# A nanobody against an Exophiala stress-response A/B barrel protein

The site on this stress-response A/B barrel domain-containing protein from Exophiala poses a mixed chemical problem. A tryptophan, a proline and a phenylalanine sit together in a loop, flanked by a polar helix, a strand and charges of both signs. A binder has to cover the greasy middle while compensating the polar groups around it for any water they lose.

Target sequence: MFRFRPEITQEHKDTFQRELKKLKNLSCVKDHRLLVGGPSVTDPISRSQGYHYCLVSYHHNLKALEEYQASKEHHEVTSKFMWPFIDNVCRFDFEVSPEDEYMVSNVTRGFGQESLTSSDSGSVNNST

Starting nanobody: EVQLVESGGGLVQPGGSLRLSCAASDYNFIDYVMGWYRQAPGKGREFVAAIVDNGNADYADSVKGRFTISRDNSKNTVYLQMNSLRAEDTAVYYCAARDIRRDGRRYWGQGTQVTVSS

Modelled complex:
């Protein structure tokens, strides 16, 4: 989750969001599953505590998460568009429990007769 | 944990210049986003400038064109060159560091006083 300083322009935030979404193409990102949401739609909005942007990314395991966080592409985006302009960052990384893996292992790409069968261990995190 | 020591504060006349320095005690200095904040009496701490390892920087609108942040990674030091000083620049100036690779925490120096008065 990202909290920019109040004077940071919408154009800058839009550029950050666009460039950050490109990280979905990294091999350490599971199935291109990287979402960047914002502005926050939380009601009341004060419960967002000024964090108006959030990244959610999926990785097969903790090693893939570490590769993502250490990647040159991640460093380039965050150094250019985030770190000089941020007030604060909140990161939360967790492993998906085995009972819930079916919800994240295979993305249902549409409505239909697709079988949801977990065959992979996955993790969900709020990466910065 | 990084230790931060500011220096270079003092009394200066309006239109004058000062250069602040902040020495960092951590050999992983390049992994820090370095910054300057200031606090005037009776006010909250405000952002002044920040700089990343590669020299990308940002400034508060109130100091743009007058202040320059820089860093010397070989000396583990960040600088704030303050030109065209005004009375409203009077504050305690704090060095700040955020470790982007380990704990993501922001660390603060003890601060150095800058007073702009005739």

All structures and binding outcomes here are computed predictions, and none comes from an assay. Numbering is sequential along each chain and follows no antibody scheme.

In the starting model, CDR2 lies across the target's helix and loop, CDR3 reaches from target Trp83 to the strand, and framework Phe47 rests against target Arg5. This design is the first running best.

## The Trp83 loop and the adjoining strand

The first variant is A50L+N56L+R98E+I100V. Binder Ala50 grazes target Pro84, Asn56 skims target Ser79, Lys80 and Pro84, and Ile100 leans on target Trp83. Binder Arg98 lies against the same tryptophan and hydrogen-bonds to target Asn88 and the Asp87 backbone. The variant is expected to be a much weaker binder, and it cannot be placed reliably. Glutamate at 98 would replace a hydrogen-bond donor with a negative charge near an aspartate, a plausible cause, though the other substitutions may contribute.

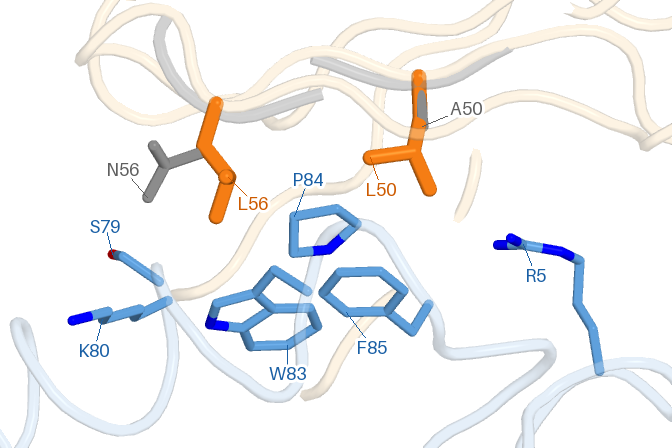
N56L and A50L laid onto the earlier pose near target Ser79, Lys80 and Pro84, with old side chains gray, new ones orange and target residues blue. Dashes in these pictures mark polar contacts in a single prediction; only those that persist from model to model count as bonds in the text.

N56L+D58N+R98H+R106K changes binder Asn56 and Arg98 again, along with Asp58 and Arg106. Asp58 forms a salt bridge with target Arg5, rests on target Pro84 and Phe85, and sits near the like charge of target Glu7. Arg106 hydrogen-bonds to the target's Asp87 backbone. A far weaker binder is expected here too, with no dependable pose. Histidine and lysine may look like mild replacements, but neither reproduces the guanidinium groups that meet the strand.

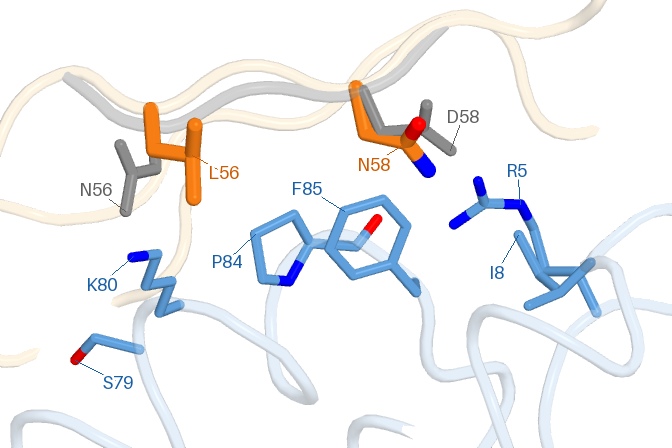
D58N and N56L laid onto the earlier pose, with target Arg5, Ser79, Lys80, Pro84 and Phe85.

In V52K+R101I, the binder gives up a valine nestled against target Ser79, Trp83 and Pro84, and an arginine with no lasting target contact. The pair is expected to make a much weaker binder, and its placement is uncertain. I suspect the lysine, which brings a long, charged side chain to a compact and largely nonpolar spot.

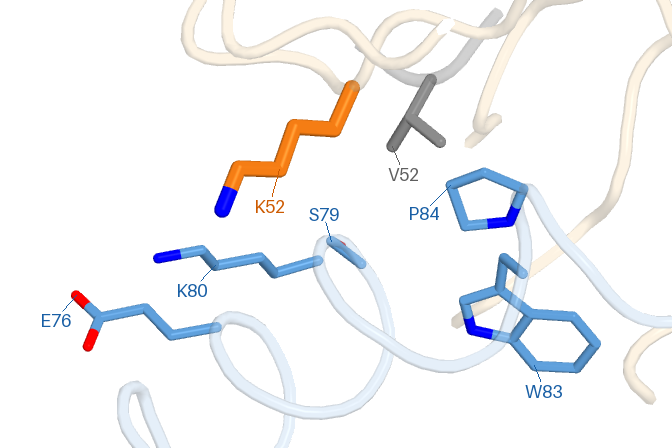
V52K among target Glu76, Ser79, Lys80, Trp83 and Pro84.

V33P+D53N+D58N+R106F involves every CDR. Binder Val33 touches target Trp83 and Asp53 hydrogen-bonds to target His75, while Asp58 and Arg106 hold the target's Arg5 and Asp87 backbone, respectively. The expectation is again a far weaker binder without a settled pose. Proline could distort the backbone at 33, and a phenylalanine side chain cannot donate a hydrogen bond, but these effects cannot be separated.

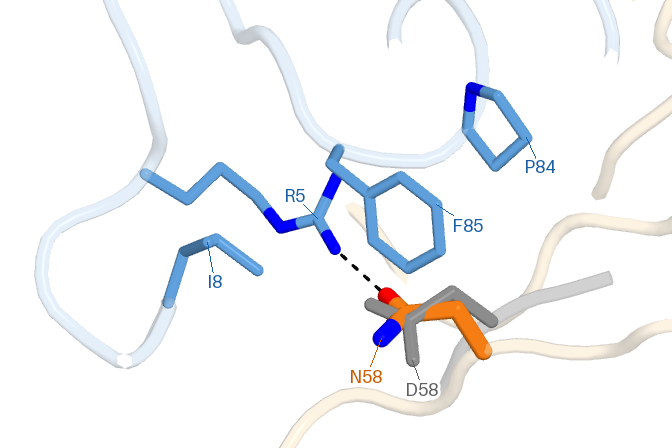
D58N beside target Arg5, Ile8, Pro84 and Phe85.

N56R+R98K puts arginine where binder Asn56 brushes the target helix, and lysine where Arg98 spans target Trp83, Asp87 and Asn88. This variant is expected to be a much weaker binder, and no convincing complex emerges. Positive charge alone may be insufficient at 98, since lysine lacks the flat group that can lie on a ring while donating hydrogen bonds. The new arginine at 56 could also be responsible.

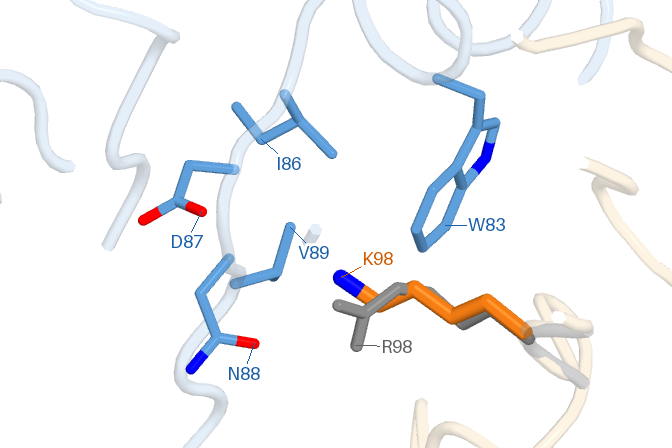
R98K laid onto the earlier pose, with target Trp83, Ile86, Asp87, Asn88 and Val89.

## The Arg5 corner and the helix

D58E adds a methylene to the binder aspartate that pairs with target Arg5 and rests on target Pro84 and Phe85. It is expected to give a weaker binder, with no reliable pose. Because the charge is unchanged, geometry is the likely problem: glutamate may fit poorly against the loop or carry its charge closer to target Glu7.

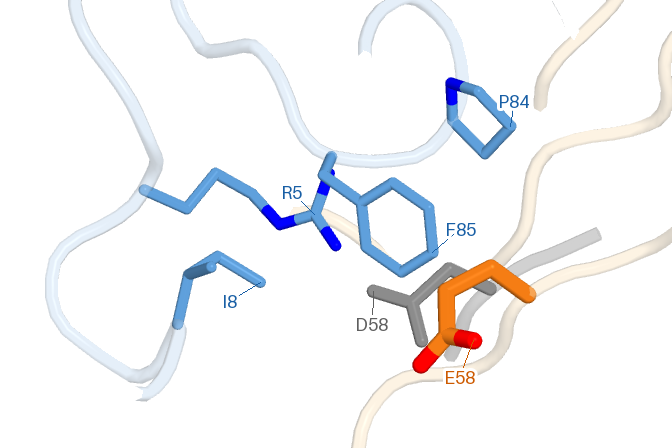
D58E with target Arg5, Ile8, Pro84 and Phe85.

N56H+I100R replaces binder Asn56, only loosely engaged with the helix, and Ile100, which contacts target Trp83. The result is expected to be a stronger binder, and it becomes the running best. His56 settles against target Ser79 and Lys80, while Arg100 keeps the tryptophan contact and adds hydrogen bonds to target His75 and Ser79. The imidazole probably offers a broader packing surface, and arginine combines a nonpolar stem with a far-reaching polar tip. Either could explain the gain, and both are carried forward.

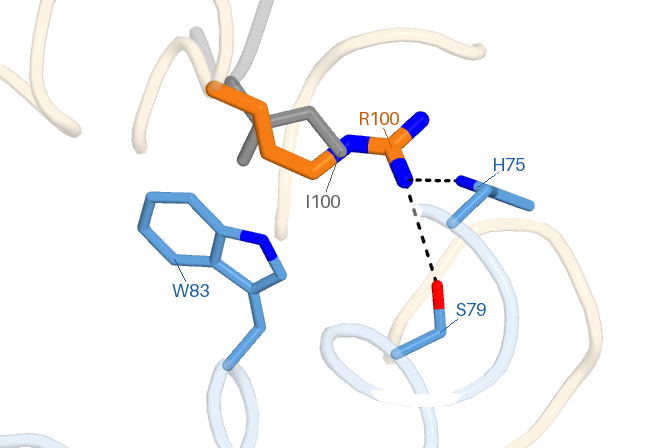
I100R with target His75, Ser79 and Trp83.

Next comes V33Q+A50Q+D53R+G104P. Binder Val33 and Ala50 face target Trp83 and Pro84, Asp53 bonds to target His75, and Gly104 just reaches target Val89. Compared with the new running best, a far weaker binder is expected, and no pose can be trusted. The glutamines may crowd the nonpolar center, although the charge reversal at 53 or a stiffened CDR3 could matter as much.

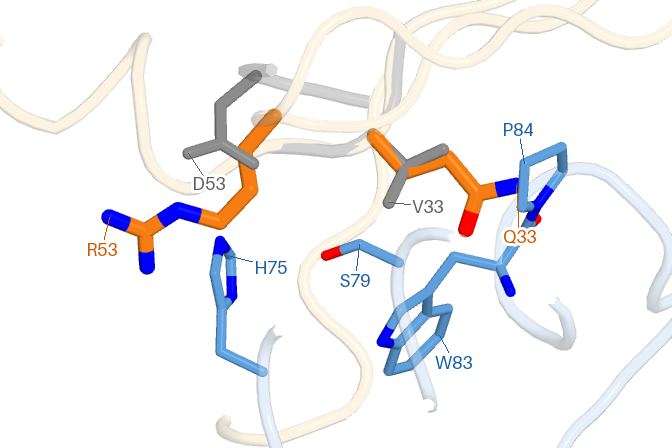
D53R and V33Q laid onto the earlier pose, near target His75, Ser79, Trp83 and Pro84.

D58Y+R106S exchanges the binder's partners for target Arg5 and the Asp87 backbone. This is expected to be a much weaker binder. The modelled nanobody adopts a different pose, with Tyr58 against target Lys72 and His75, and Ser106 glancing off target Trp83. Changing both polar anchors together may remove what keeps the original orientation.

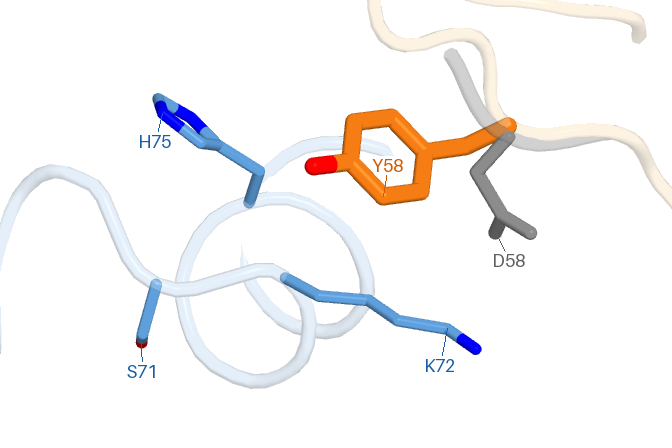
D58Y, with the old binder laid onto the new pose, beside target Ser71, Lys72 and His75.

A57T enlarges a binder alanine at the fringe of target Pro84 and Phe85. The variant is expected to be a stronger binder, so Thr57 joins the running best. Threonine touches the same residues just as lightly, and binder Arg100 loses its hydrogen bond to target Ser79. The contacts do not explain this gain.

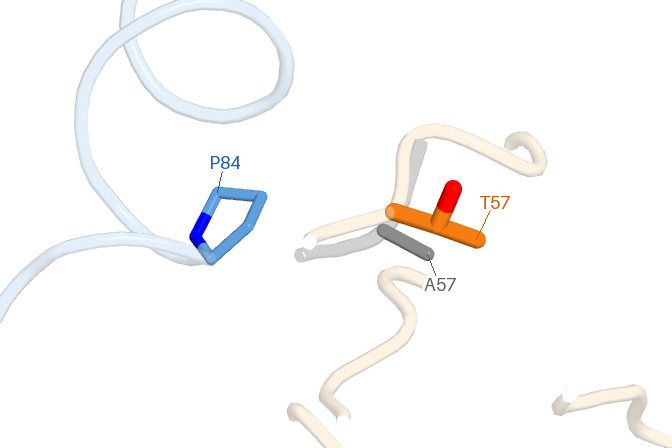
A57T next to target Pro84.

## The polar rim, from Asp87 to His75

R106G removes the binder side chain at the position that hydrogen-bonds to the target's Asp87 backbone. This alone is expected to produce a far weaker binder, one that cannot be placed with confidence. Loss of that bond is the simplest reading, though glycine may also loosen CDR3.

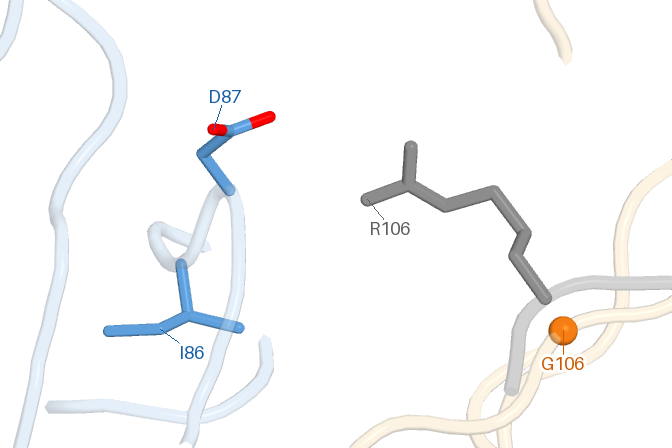
R106G laid onto the earlier pose, by target Ile86 and Asp87.

D53F+D58F+R98H+R106L replaces the binder residues that bond to target His75, Arg5, Asp87 and Asn88. A much weaker binder is expected, and the pose changes. Phe53 finds no stable partner, Phe58 lies on target Lys72, His75 and Glu76, His98 meets target Trp83, and Leu106 covers target Trp83 and Pro84. Such packing apparently cannot stand in for directional polar bonds.

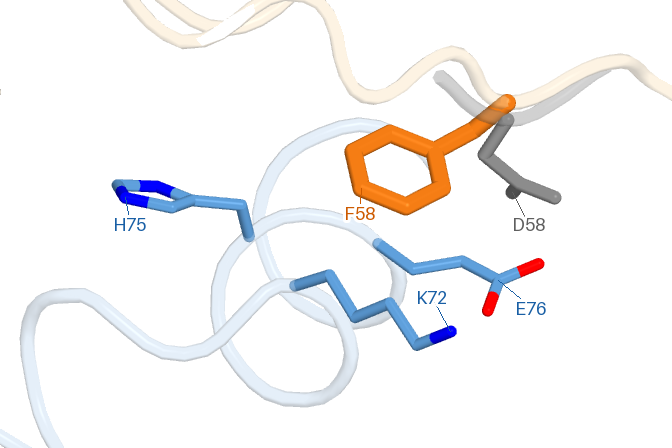
D58F, with the old binder laid onto the new pose, against target Lys72, His75 and Glu76.

With D58I+R98N+R100S+G104S, the changes fall on binder Asp58 at target Arg5, Arg98 along the loop and strand, Arg100 on target His75 and Trp83, and Gly104, now just touching target Asn88. The variant is expected to be a far weaker binder. It too sits differently, with Ile58 on target His75 and Glu76 and Asn98 on target Trp83, while the serines make only faint contacts. The shorter CDR3 side chains probably cannot span from helix to strand.

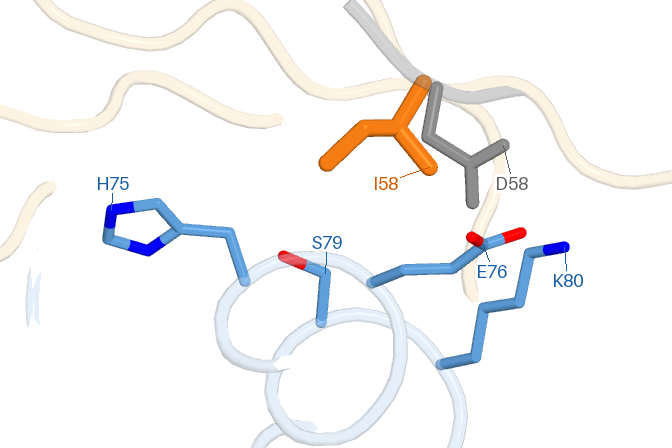
D58I, with the old binder laid onto the new pose, near target His75, Glu76, Ser79 and Lys80.

D53L+D58A puts nonpolar side chains in place of the CDR2 aspartates that engage target His75 and Arg5. The expected result is a much weaker binder with no well-defined pose. Neither new side chain can hydrogen-bond, which suggests that an intact CDR3 still needs polar help from at least one of these positions.

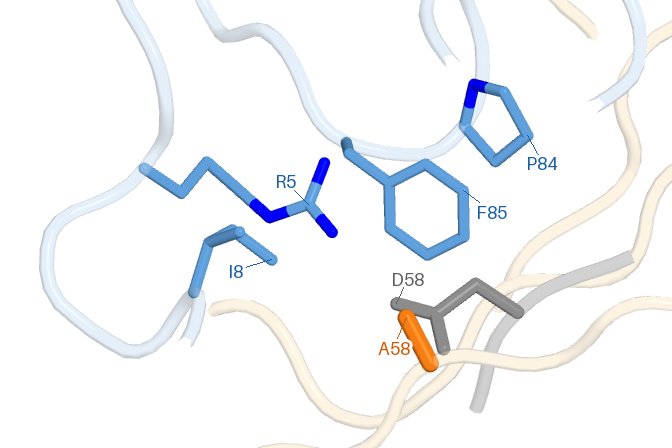
D58A with target Arg5, Ile8, Pro84 and Phe85.

## Around Pro84 and along the strand

I30T+D58S+R101I+G104Y alters binder Ile30 and Arg101, neither in regular contact with the target, plus the salt-bridging Asp58 and Gly104 at the edge of target Asn88. It is expected to be a stronger binder, and all four substitutions enter the running best. Ser58 hydrogen-bonds to target Arg5 and the Pro84 backbone while staying against Pro84 and Phe85. Tyr104 lies across target Trp83, Val89 and Arg91. Binder Thr30 and Ile101 remain unengaged, and Arg100 loses its contact with target His75.

The salt bridge is therefore dispensable in this setting, perhaps because serine is small enough to fit and can both donate and accept hydrogen bonds. Tyrosine plausibly covers surface that glycine left open, but no single substitution can be given the credit.

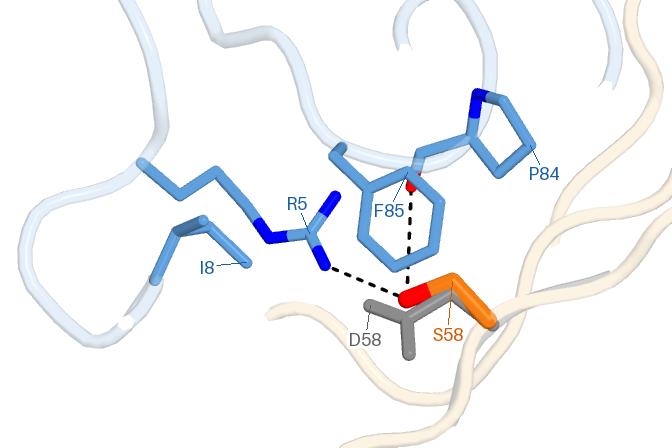
D58S with target Arg5, Ile8, Pro84 and Phe85.

R98M swaps in methionine where binder Arg98 lies against target Trp83 and Ile86 and bonds to target Asn88 and the Asp87 backbone. A far weaker binder is expected, with no credible pose. Methionine keeps much of the length but neither the charge nor the hydrogen-bond donors. This isolated change points to the guanidinium group, consistent with every earlier replacement at 98.

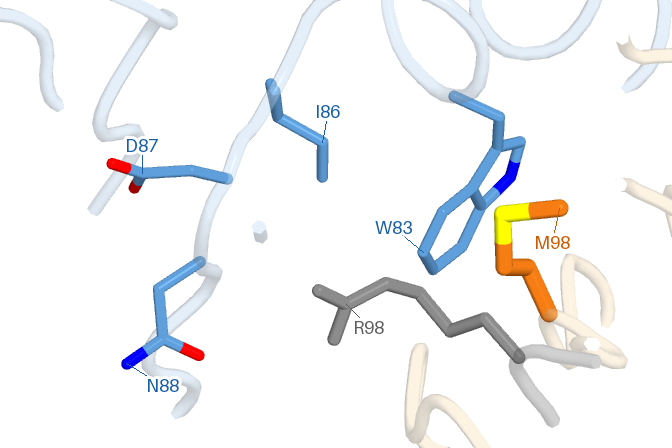
R98M with target Trp83, Ile86, Asp87 and Asn88.

## The whole interface

The best design overall carries I30T+N56H+A57T+D58S+I100R+R101I+G104Y. It is expected to be a much stronger binder than the starting nanobody, and its interface is modelled with confidence.

Final sequence: EVQLVESGGGLVQPGGSLRLSCAASDYNFTDYVMGWYRQAPGKGREFVAAIVDNGHTSYADSVKGRFTISRDNSKNTVYLQMNSLRAEDTAVYYCAARDRIRDYRRYWGQGTQVTVSS

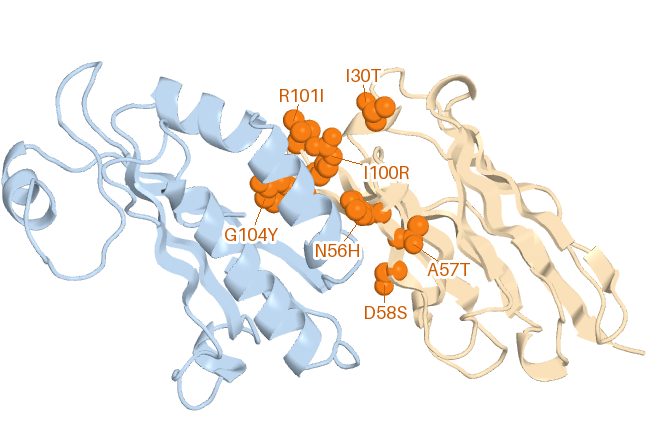
The final complex, with the target pale blue, the binder pale orange and side chains that differ from the start shown as orange spheres.

The predictions favor a binder that surrounds target Trp83 and Pro84 and fastens that patch with hydrogen bonds on either side. Compact nonpolar residues, binder Val33, Ala50 and Val52, cover the center, with Arg100 and the aromatic Tyr104 also against the tryptophan. On the strand side, binder Arg98 and Arg106 have the clearest support, since replacing either alone greatly weakens predicted binding.

Along the helix, the favored side chains are polar: binder Asp53 bonds to target His75, and binder Asn54 and His56 bond to target Glu76. Near target Arg5, the models favor keeping binder Phe47 and a short hydrogen-bonding residue at 58, with threonine beside it at 57.

They disfavor lengthening the acid at 58, removing the strand-facing arginines and trading the polar rim for hydrophobic groups. Long polar or charged side chains at binder positions 33, 50 and 52 also look unfavorable, though that evidence comes only from combined substitutions.